Mutating a nanobody against a PIN domain protein from Moorella

The surface that this nanobody covered on its target, a PIN domain protein from Moorella, was mostly helical, with nonpolar side chains lying beside lysines and a glutamate. Every structure and outcome here came from computational prediction, and none from experiment.

The target sequence was: MDAVVDASAILCAYFPDELSSKAKKLMLDYALGRTNLFGPRLLALELINACLVASRRRRINDEVFIKTAKEITALQIAWIDVEQEAERIFSLSRKYQISAYDTAYIAAAQIKGCELFTADQRLHNAVKKDLKFVRLLSEYP

The starting nanobody was: QVQLQESGGGLVQAGGSLRLSCAVSGIISEYDPMYWYRQAPGKQRELVAIIIGSHLQLYADSAKGRFTISRDNTKNTVYLQMDNLKPEDTAVYYCNARKGSVQYWGQGTQVTVSS

Structure prediction before any mutation:
């Protein structure tokens, strides 16, 4: 299957979290070629930032987290260009009161015609009544 | 063409340990993920373990808690540490590497666990 993912969903596989088993199942399906991962280009930077934040919270050696960030950004994620989608991003951002960065993931999923998996409860709550393709990582089959 | 060469198999008593090695003839960091599979006589090849990068290890249920996958990029080698071996672990173990859409297979190493 095809899936758009955000940084929150991927990081649950690399760092201890209550969603680690679901995140690891997603990554297992990726590694076995059962699931293709997609995202907007900004995901690469968001993954680096998420590693930086995790490093600060856990107070672990920065060299270890830099190596981890390099490996996470080397994942074979297919990029979806969303720069031509300004009107869609603006309209959805206004309607659901979410950032253009969050909306970029929604736009990528609409363009690809697949589900978006996120561990971000606030994003899911903002759109779940209308956008059923935005799924919580806890719902990953 | 990358070549994968498994080693470290052999005969071992139940409860024993083995460490399998998979030597990669090229630059191992160009290959991600790296895999261990096994095939018992009369069975289909099954996944044992996956390593994505150096930090994400994923295991089949039959391997969890007993097997550990790792890689050493300075030695261009992937390892499978197998502890508390059982007769049902008897199989040919294969290393596999992915680069893009292409997968490369080693020739396998036999592991035999006697009761």
């Amino acid at each position: 299957m095809d899936a758009v993912v955000d940084a929150s969903a991927i990081l649950c596989a690399y760092f201890p979290d209550e969603l680690s088993s679901k995140a690891k199942k997603l990554m297992l399906d990726y590694a076995l070629g059962r699931t293709n991962l997609f995202g907007p280009r900004l995901l690469a930077l968001e993954l680096i930032n998420a590693c930086l934040v995790a490093s600060r919270r856990r107070r672990i050696n920065d060299e270890v987290f830099i190596k981890t960030a390099k490996e996470i950004t080397a994942l074979q994620i297919a990029w979806i260009d969303v720069e031509q989608e300004a009107e869609r991003i603006f309209s959805l951002s206004r309607k659901y009161q979410i950032s253009a960065y969050d909306t970029a993931y929604i736009a990528a999923a609409q363009i690809k015609g697949c589900e978006l998996f996120t561990a971000d409860q606030r994003l899911h709550n903002a759109v779940k009544k209308d956008l059923k393709f935005v799924r919580l990582l806890s719902e990953y089959p | 063409q990358v070549q994968l060469q498994e080693s470290g198999g052999g005969l071992v008593q139940a409860g024993g340990s083995l460490r399998l090695s998979c030597a990669v003839s090229g630059i191992i960091s160009e290959y991600d993920p790296m895999y261990w599979y096994r095939q018992a006589p009369g069975k289909q090849r099954e996944l044992v373990a996956i390593i994505i990068g150096s930090h994400l290890q994923l295991y089949a249920d039959s391997a969890k808690g007993r097997f550990t996958i790792s890689r050493d990029n300075t030695k261009n080698t992937v390892y499978l540490q197998m502890d508390n071996l059982k007769p049902e672990d008897t199989a040919v173990y294969y290393c596999n590497a992915r680069k893009g859409s292409v997968q490369y297979w080693g020739q396998g190493t036999q592991v035999t666990v006697s009761s």

Residues were numbered sequentially along each chain, without an antibody scheme. At the outset, the binder's CDR2 loop supplied most of the contacts. Its Ile50, Ile52, Leu56 and Leu58 covered a patch including target Tyr14, Met27, Leu28, Tyr30 and Ala31, while its Ser54 and His55 hydrogen-bonded to target Glu71. Each variant was made from the best design so far, the baseline.

1. We began in the binder's CDR3, with arginine 98 to tyrosine. The arginine had grazed target Tyr30, Ala31, Gly33 and Gln76. Against the baseline, this variant won on predicted affinity by a wide margin and was carried forward. Tyr98 made no lasting target contact, but binder Tyr31 now rested against target Glu71 and Ala74, and binder Tyr35 against target Leu32. The benefit was probably indirect, through better seating of CDR1.

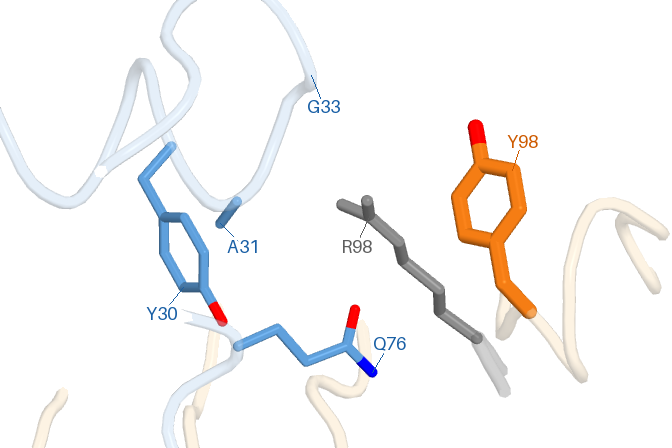
Arginine 98 to tyrosine, with the old side chain gray, the new one orange, and target Tyr30, Ala31, Gly33 and Gln76 blue. Throughout, dashed lines are the polar contacts of just the one model drawn; the text counts only contacts that most of the models share.

2. Also in CDR3, valine 102 to aspartate replaced a residue with no persistent target contact. Predicted binding improved, and the mutation joined the baseline. Asp102 did not engage the target either, and binder Tyr35 lost its packing against target Leu32, so the contacts did not explain the gain.

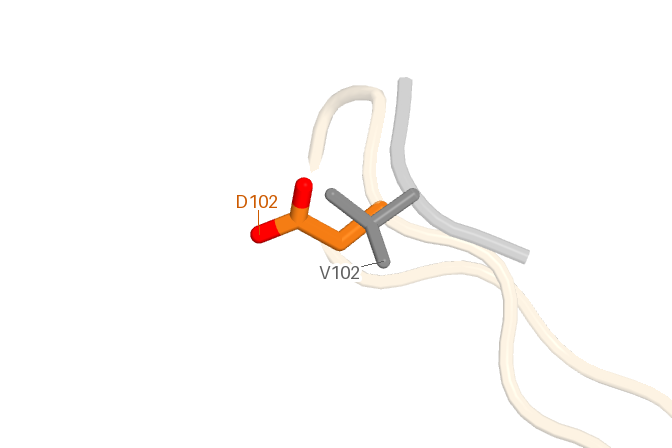
Valine 102 to aspartate, with no target residue near enough to draw.

3. Glutamine 57 to tryptophan changed a CDR2 residue that had only brushed target Lys24. Following this mutation, the complex showed severely impaired binding in the prediction, and the baseline stood. The binder could not be placed with confidence. Possibly the bulky ring disturbed its neighbours, binder Leu56 and Leu58.

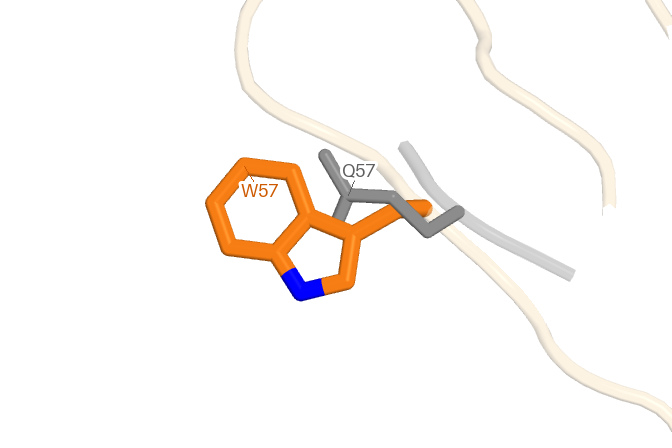
Glutamine 57 to tryptophan, with no target residue within drawing range.

4. Isoleucine 52 to valine shortened a CDR2 side chain that had leaned on target Tyr30. Once it was made, the modelled interaction was weakened, and isoleucine stayed. Val52 only skimmed target Ala31, Glu71 and Leu75, suggesting that it lacked the reach to pack against the tyrosine.

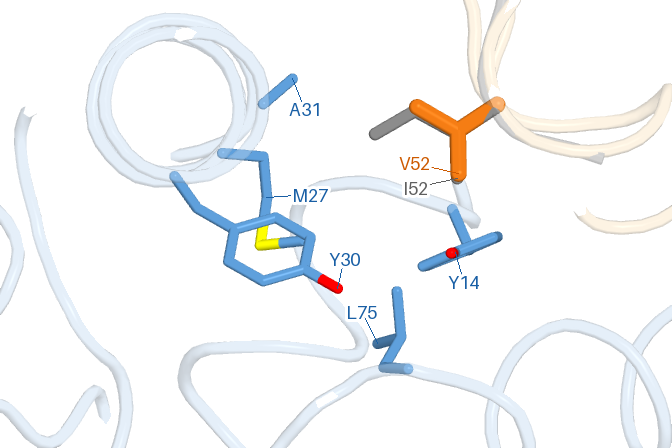
Isoleucine 52 to valine, beside target Tyr14, Met27, Tyr30, Ala31 and Leu75.

5. Next came leucine 58 to aspartate, in CDR2, where the leucine had nestled against target Lys24, Met27 and Leu28. This variant lost heavily to the baseline on predicted affinity. No reliable bound arrangement emerged. Despite the nearby lysine, burying a carboxylate against methionine and leucine was probably too costly.

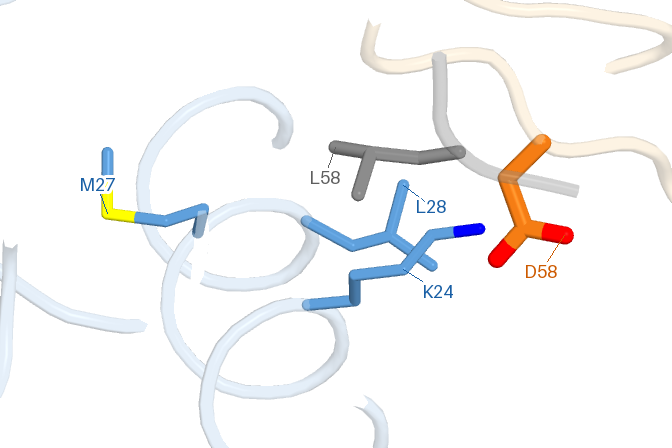
Leucine 58 to aspartate, beside target Lys24, Met27 and Leu28.

6. In CDR1, tyrosine 31 to glycine removed a side chain that had lain across target Lys70, Glu71 and Ala74. Computed binding worsened sharply, and the variant was dropped. Gly31 kept only a faint contact with target Ala74. The lost packing was the likely cause, perhaps along with a looser backbone.

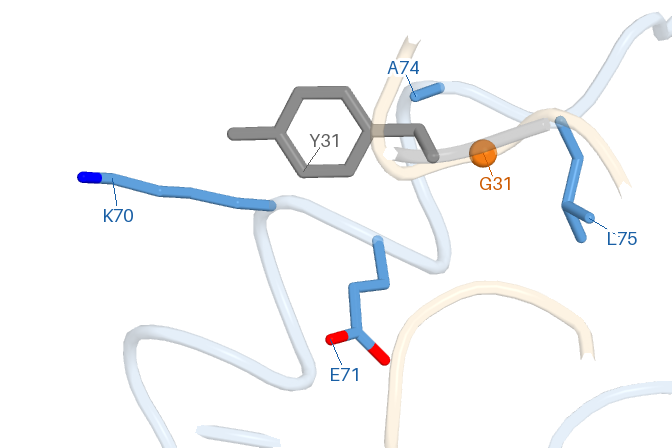
Tyrosine 31 to glycine, beside target Lys70, Glu71, Ala74 and Leu75.

7. Tyrosine 31 to lysine put a flexible, positive side chain where the same ring had met target Lys70, Glu71 and Ala74. Afterwards, predicted binding was far poorer than the baseline's, with no dependable placement of the binder. Lysine might have paired with target Glu71, but apparently could not replace the tyrosine, and target Lys70 may have repelled it.

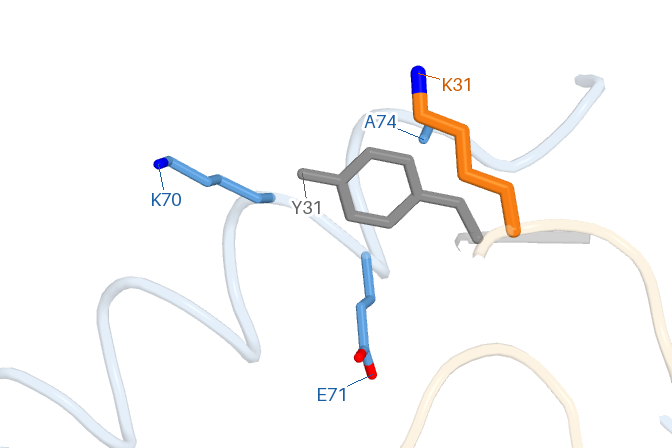
Tyrosine 31 to lysine, beside target Lys70, Glu71 and Ala74.

8. Back in CDR2, glycine 53 to tyrosine added a ring where the glycine had lightly touched target Glu71. With this mutation, the modelled interaction was badly undermined, and glycine stayed. The bound geometry was uncertain. The loop plausibly needed either glycine's small size or its freedom to adopt unusual backbone angles.

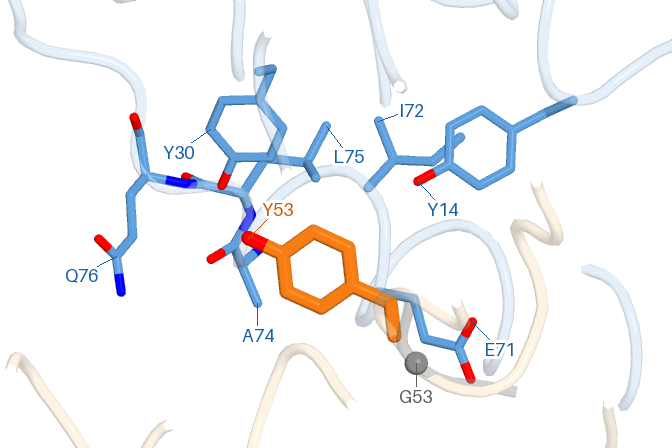
Glycine 53 to tyrosine, overlaid on the baseline's pose, near target Tyr14, Tyr30, Glu71 and Leu75.

9. Tyrosine 31 to phenylalanine removed just the hydroxyl from the CDR1 ring that had covered target Lys70, Glu71 and Ala74. The variant fell far behind the baseline on predicted affinity and gave no trustworthy pose. This suggested that the hydroxyl mattered, although the tyrosine's contacts showed no hydrogen bond to the target that would explain why.

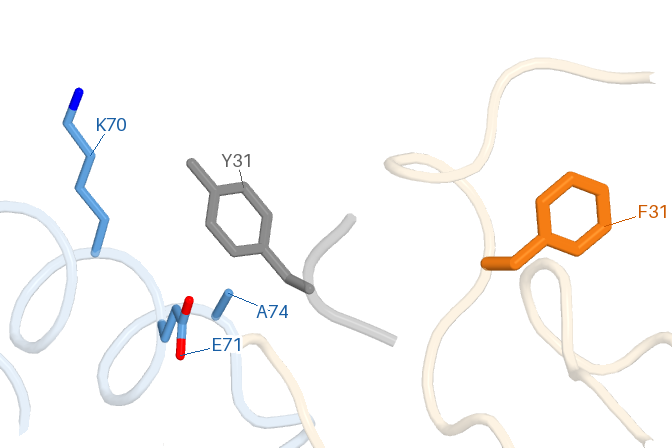
Tyrosine 31 to phenylalanine, overlaid on the baseline's pose, near target Lys70, Glu71 and Ala74.

10. Histidine 55 to leucine changed a CDR2 residue that had packed against target Lys67 and Glu71, hydrogen-bonding to the glutamate through both side chain and backbone. Predicted binding improved, and this became the baseline. Leu55 kept the packing and the backbone bond, and also reached target Thr68. Binder Ser54 gained hydrogen bonds to target Lys67 and Glu71, and binder Ile52 settled against target Ala31. Leucine probably suited the hydrocarbon stems of the charged residues, leaving their polar tips to the serine.

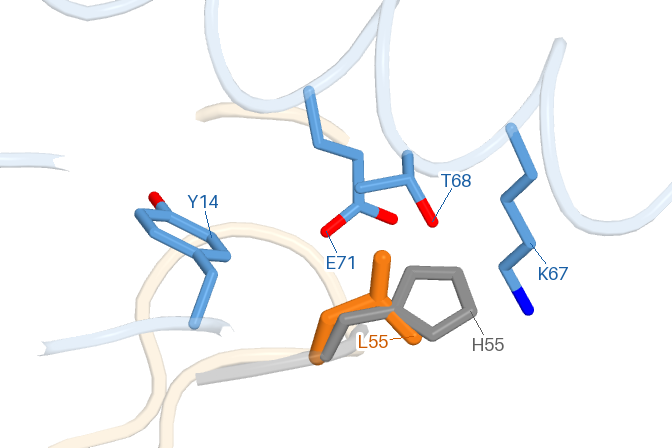
Histidine 55 to leucine, beside target Tyr14, Lys67, Thr68 and Glu71.

11. Leucine 56 to phenylalanine enlarged a CDR2 residue seated among target Ala13, Tyr14, Lys24 and Met27. The resulting complex showed weaker computed binding, so leucine remained. Phe56 lost the lysine contact but kept the others. Binder Asp32 gained a hydrogen bond to target Gln76 and binder Pro33 met target Ala31, while binder Ile50 lost its packing on target Leu28. The ring may have nudged the binder out of a closer fit.

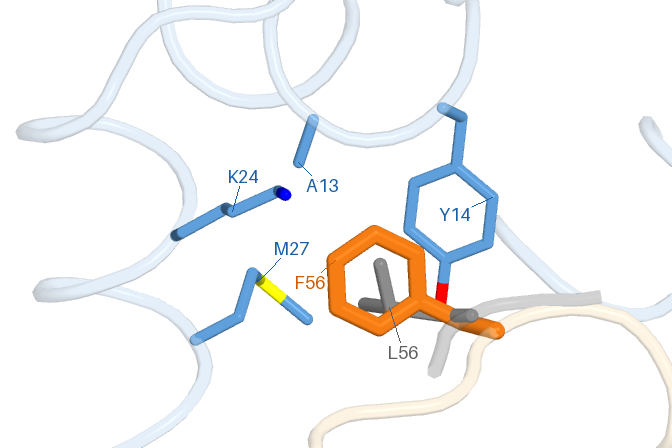
Leucine 56 to phenylalanine, beside target Ala13, Tyr14, Lys24 and Met27.

12. Isoleucine 52 to leucine moved the branch of a CDR2 side chain that by now contacted target Tyr30 and Ala31. Once it was made, the predicted interaction was about as strong as before, and the baseline was kept. Leu52 lay against target Tyr30 and Leu75, and binder Tyr35 regained target Leu32. Unlike valine, leucine still reached the target tyrosine, which seemed to matter more than its exact shape.

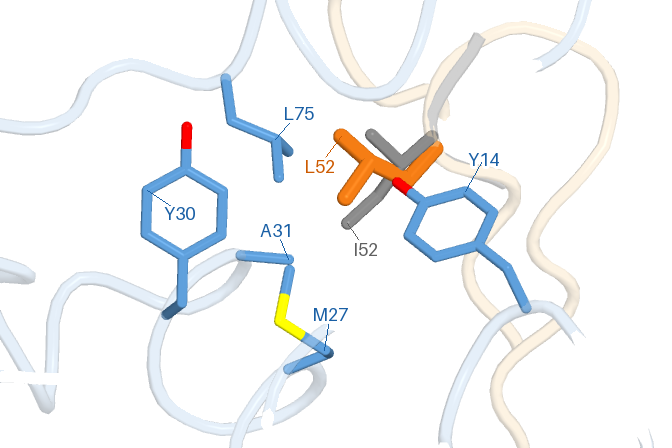
Isoleucine 52 to leucine, beside target Tyr14, Met27, Tyr30, Ala31 and Leu75.

13. Tyrosine 31 to glycine came up again, now with binder Leu55 present and the ring still spanning target Lys70, Glu71 and Ala74. The variant lost to the baseline on predicted affinity, though less heavily than before. Gly31 merely grazed target Ala74, and binder Ile52 slipped off target Ala31, hinting that the tyrosine also steadied nearby packing.

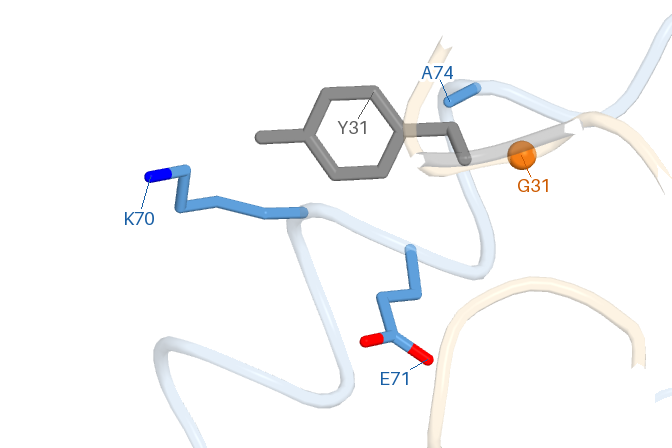
Tyrosine 31 to glycine, beside target Lys70, Glu71 and Ala74.

14. Leucine 55 to glutamate placed a negative charge in CDR2, where leucine had contacted target Lys67, Thr68 and Glu71. Expected binding worsened greatly, and leucine stayed. Glu55 retained only the packing and backbone bond with target Glu71, while binder Tyr31 lost its hold on target Lys70, Glu71 and Ala74. Repulsion between the glutamates may have unsettled this side of the interface.

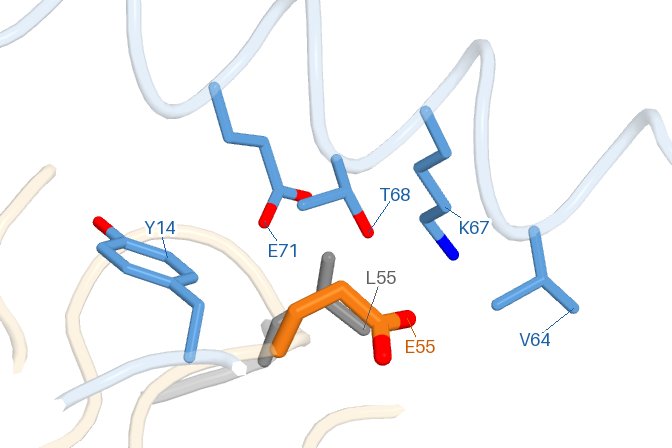
Leucine 55 to glutamate, beside target Tyr14, Val64, Lys67, Thr68 and Glu71.

15. Leucine 58 to isoleucine reshaped the CDR2 residue that had rested on target Lys24, Met27 and Leu28. Following this mutation, predicted binding was essentially unchanged, and the baseline stood. Ile58 gave up only the lysine contact, while binder Pro33, Tyr35 and Ile52 picked up target Ala31, Leu32 and Met27, respectively. Set beside the aspartate result, this suggested that nonpolar character mattered more here than branching.

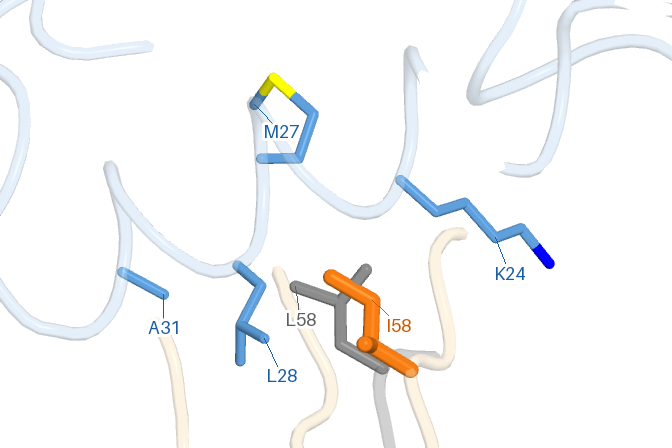
Leucine 58 to isoleucine, beside target Lys24, Met27, Leu28 and Ala31.

The best design thus combined arginine 98 to tyrosine, valine 102 to aspartate and histidine 55 to leucine. It was predicted to bind far better than the start, with a confidently modelled interface.

Its sequence was: QVQLQESGGGLVQAGGSLRLSCAVSGIISEYDPMYWYRQAPGKQRELVAIIIGSLLQLYADSAKGRFTISRDNTKNTVYLQMDNLKPEDTAVYYCNAYKGSDQYWGQGTQVTVSS

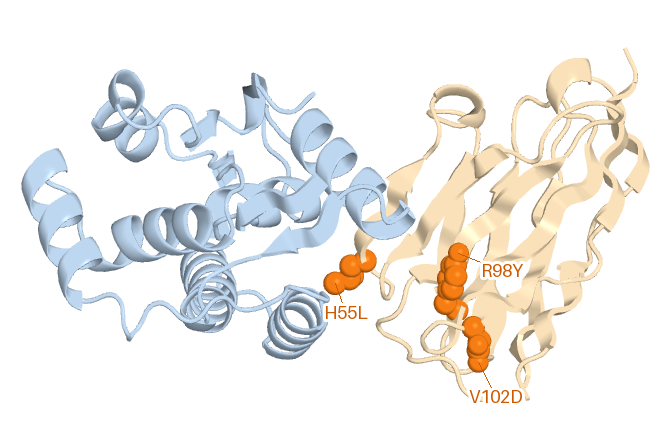
The final complex, with the target pale blue, the binder pale orange, and the mutated side chains Leu55, Tyr98 and Asp102 as orange spheres.

So what did this target want from a binder? Over its nonpolar patch, the predictions favored medium-sized aliphatic side chains: isoleucine or leucine at binder positions 52 and 58, and leucine at 56. Binder Leu47 and Ile50 extended that packing, and binder Tyr35 hydrogen-bonded to the backbone of target Ala31, though these were never varied. Around target Glu71, the predictions favored binder Tyr31, hydroxyl included, and Leu55, with Ser54 supplying hydrogen bonds. In CDR3 they preferred Tyr98 and Asp102, apparently for indirect reasons.

The things to avoid in the binder, by these predictions, were acidic residues at 55 or 58, large rings at 53, 56 or 57, a shorter side chain at 52, and replacement of Tyr31, even by phenylalanine.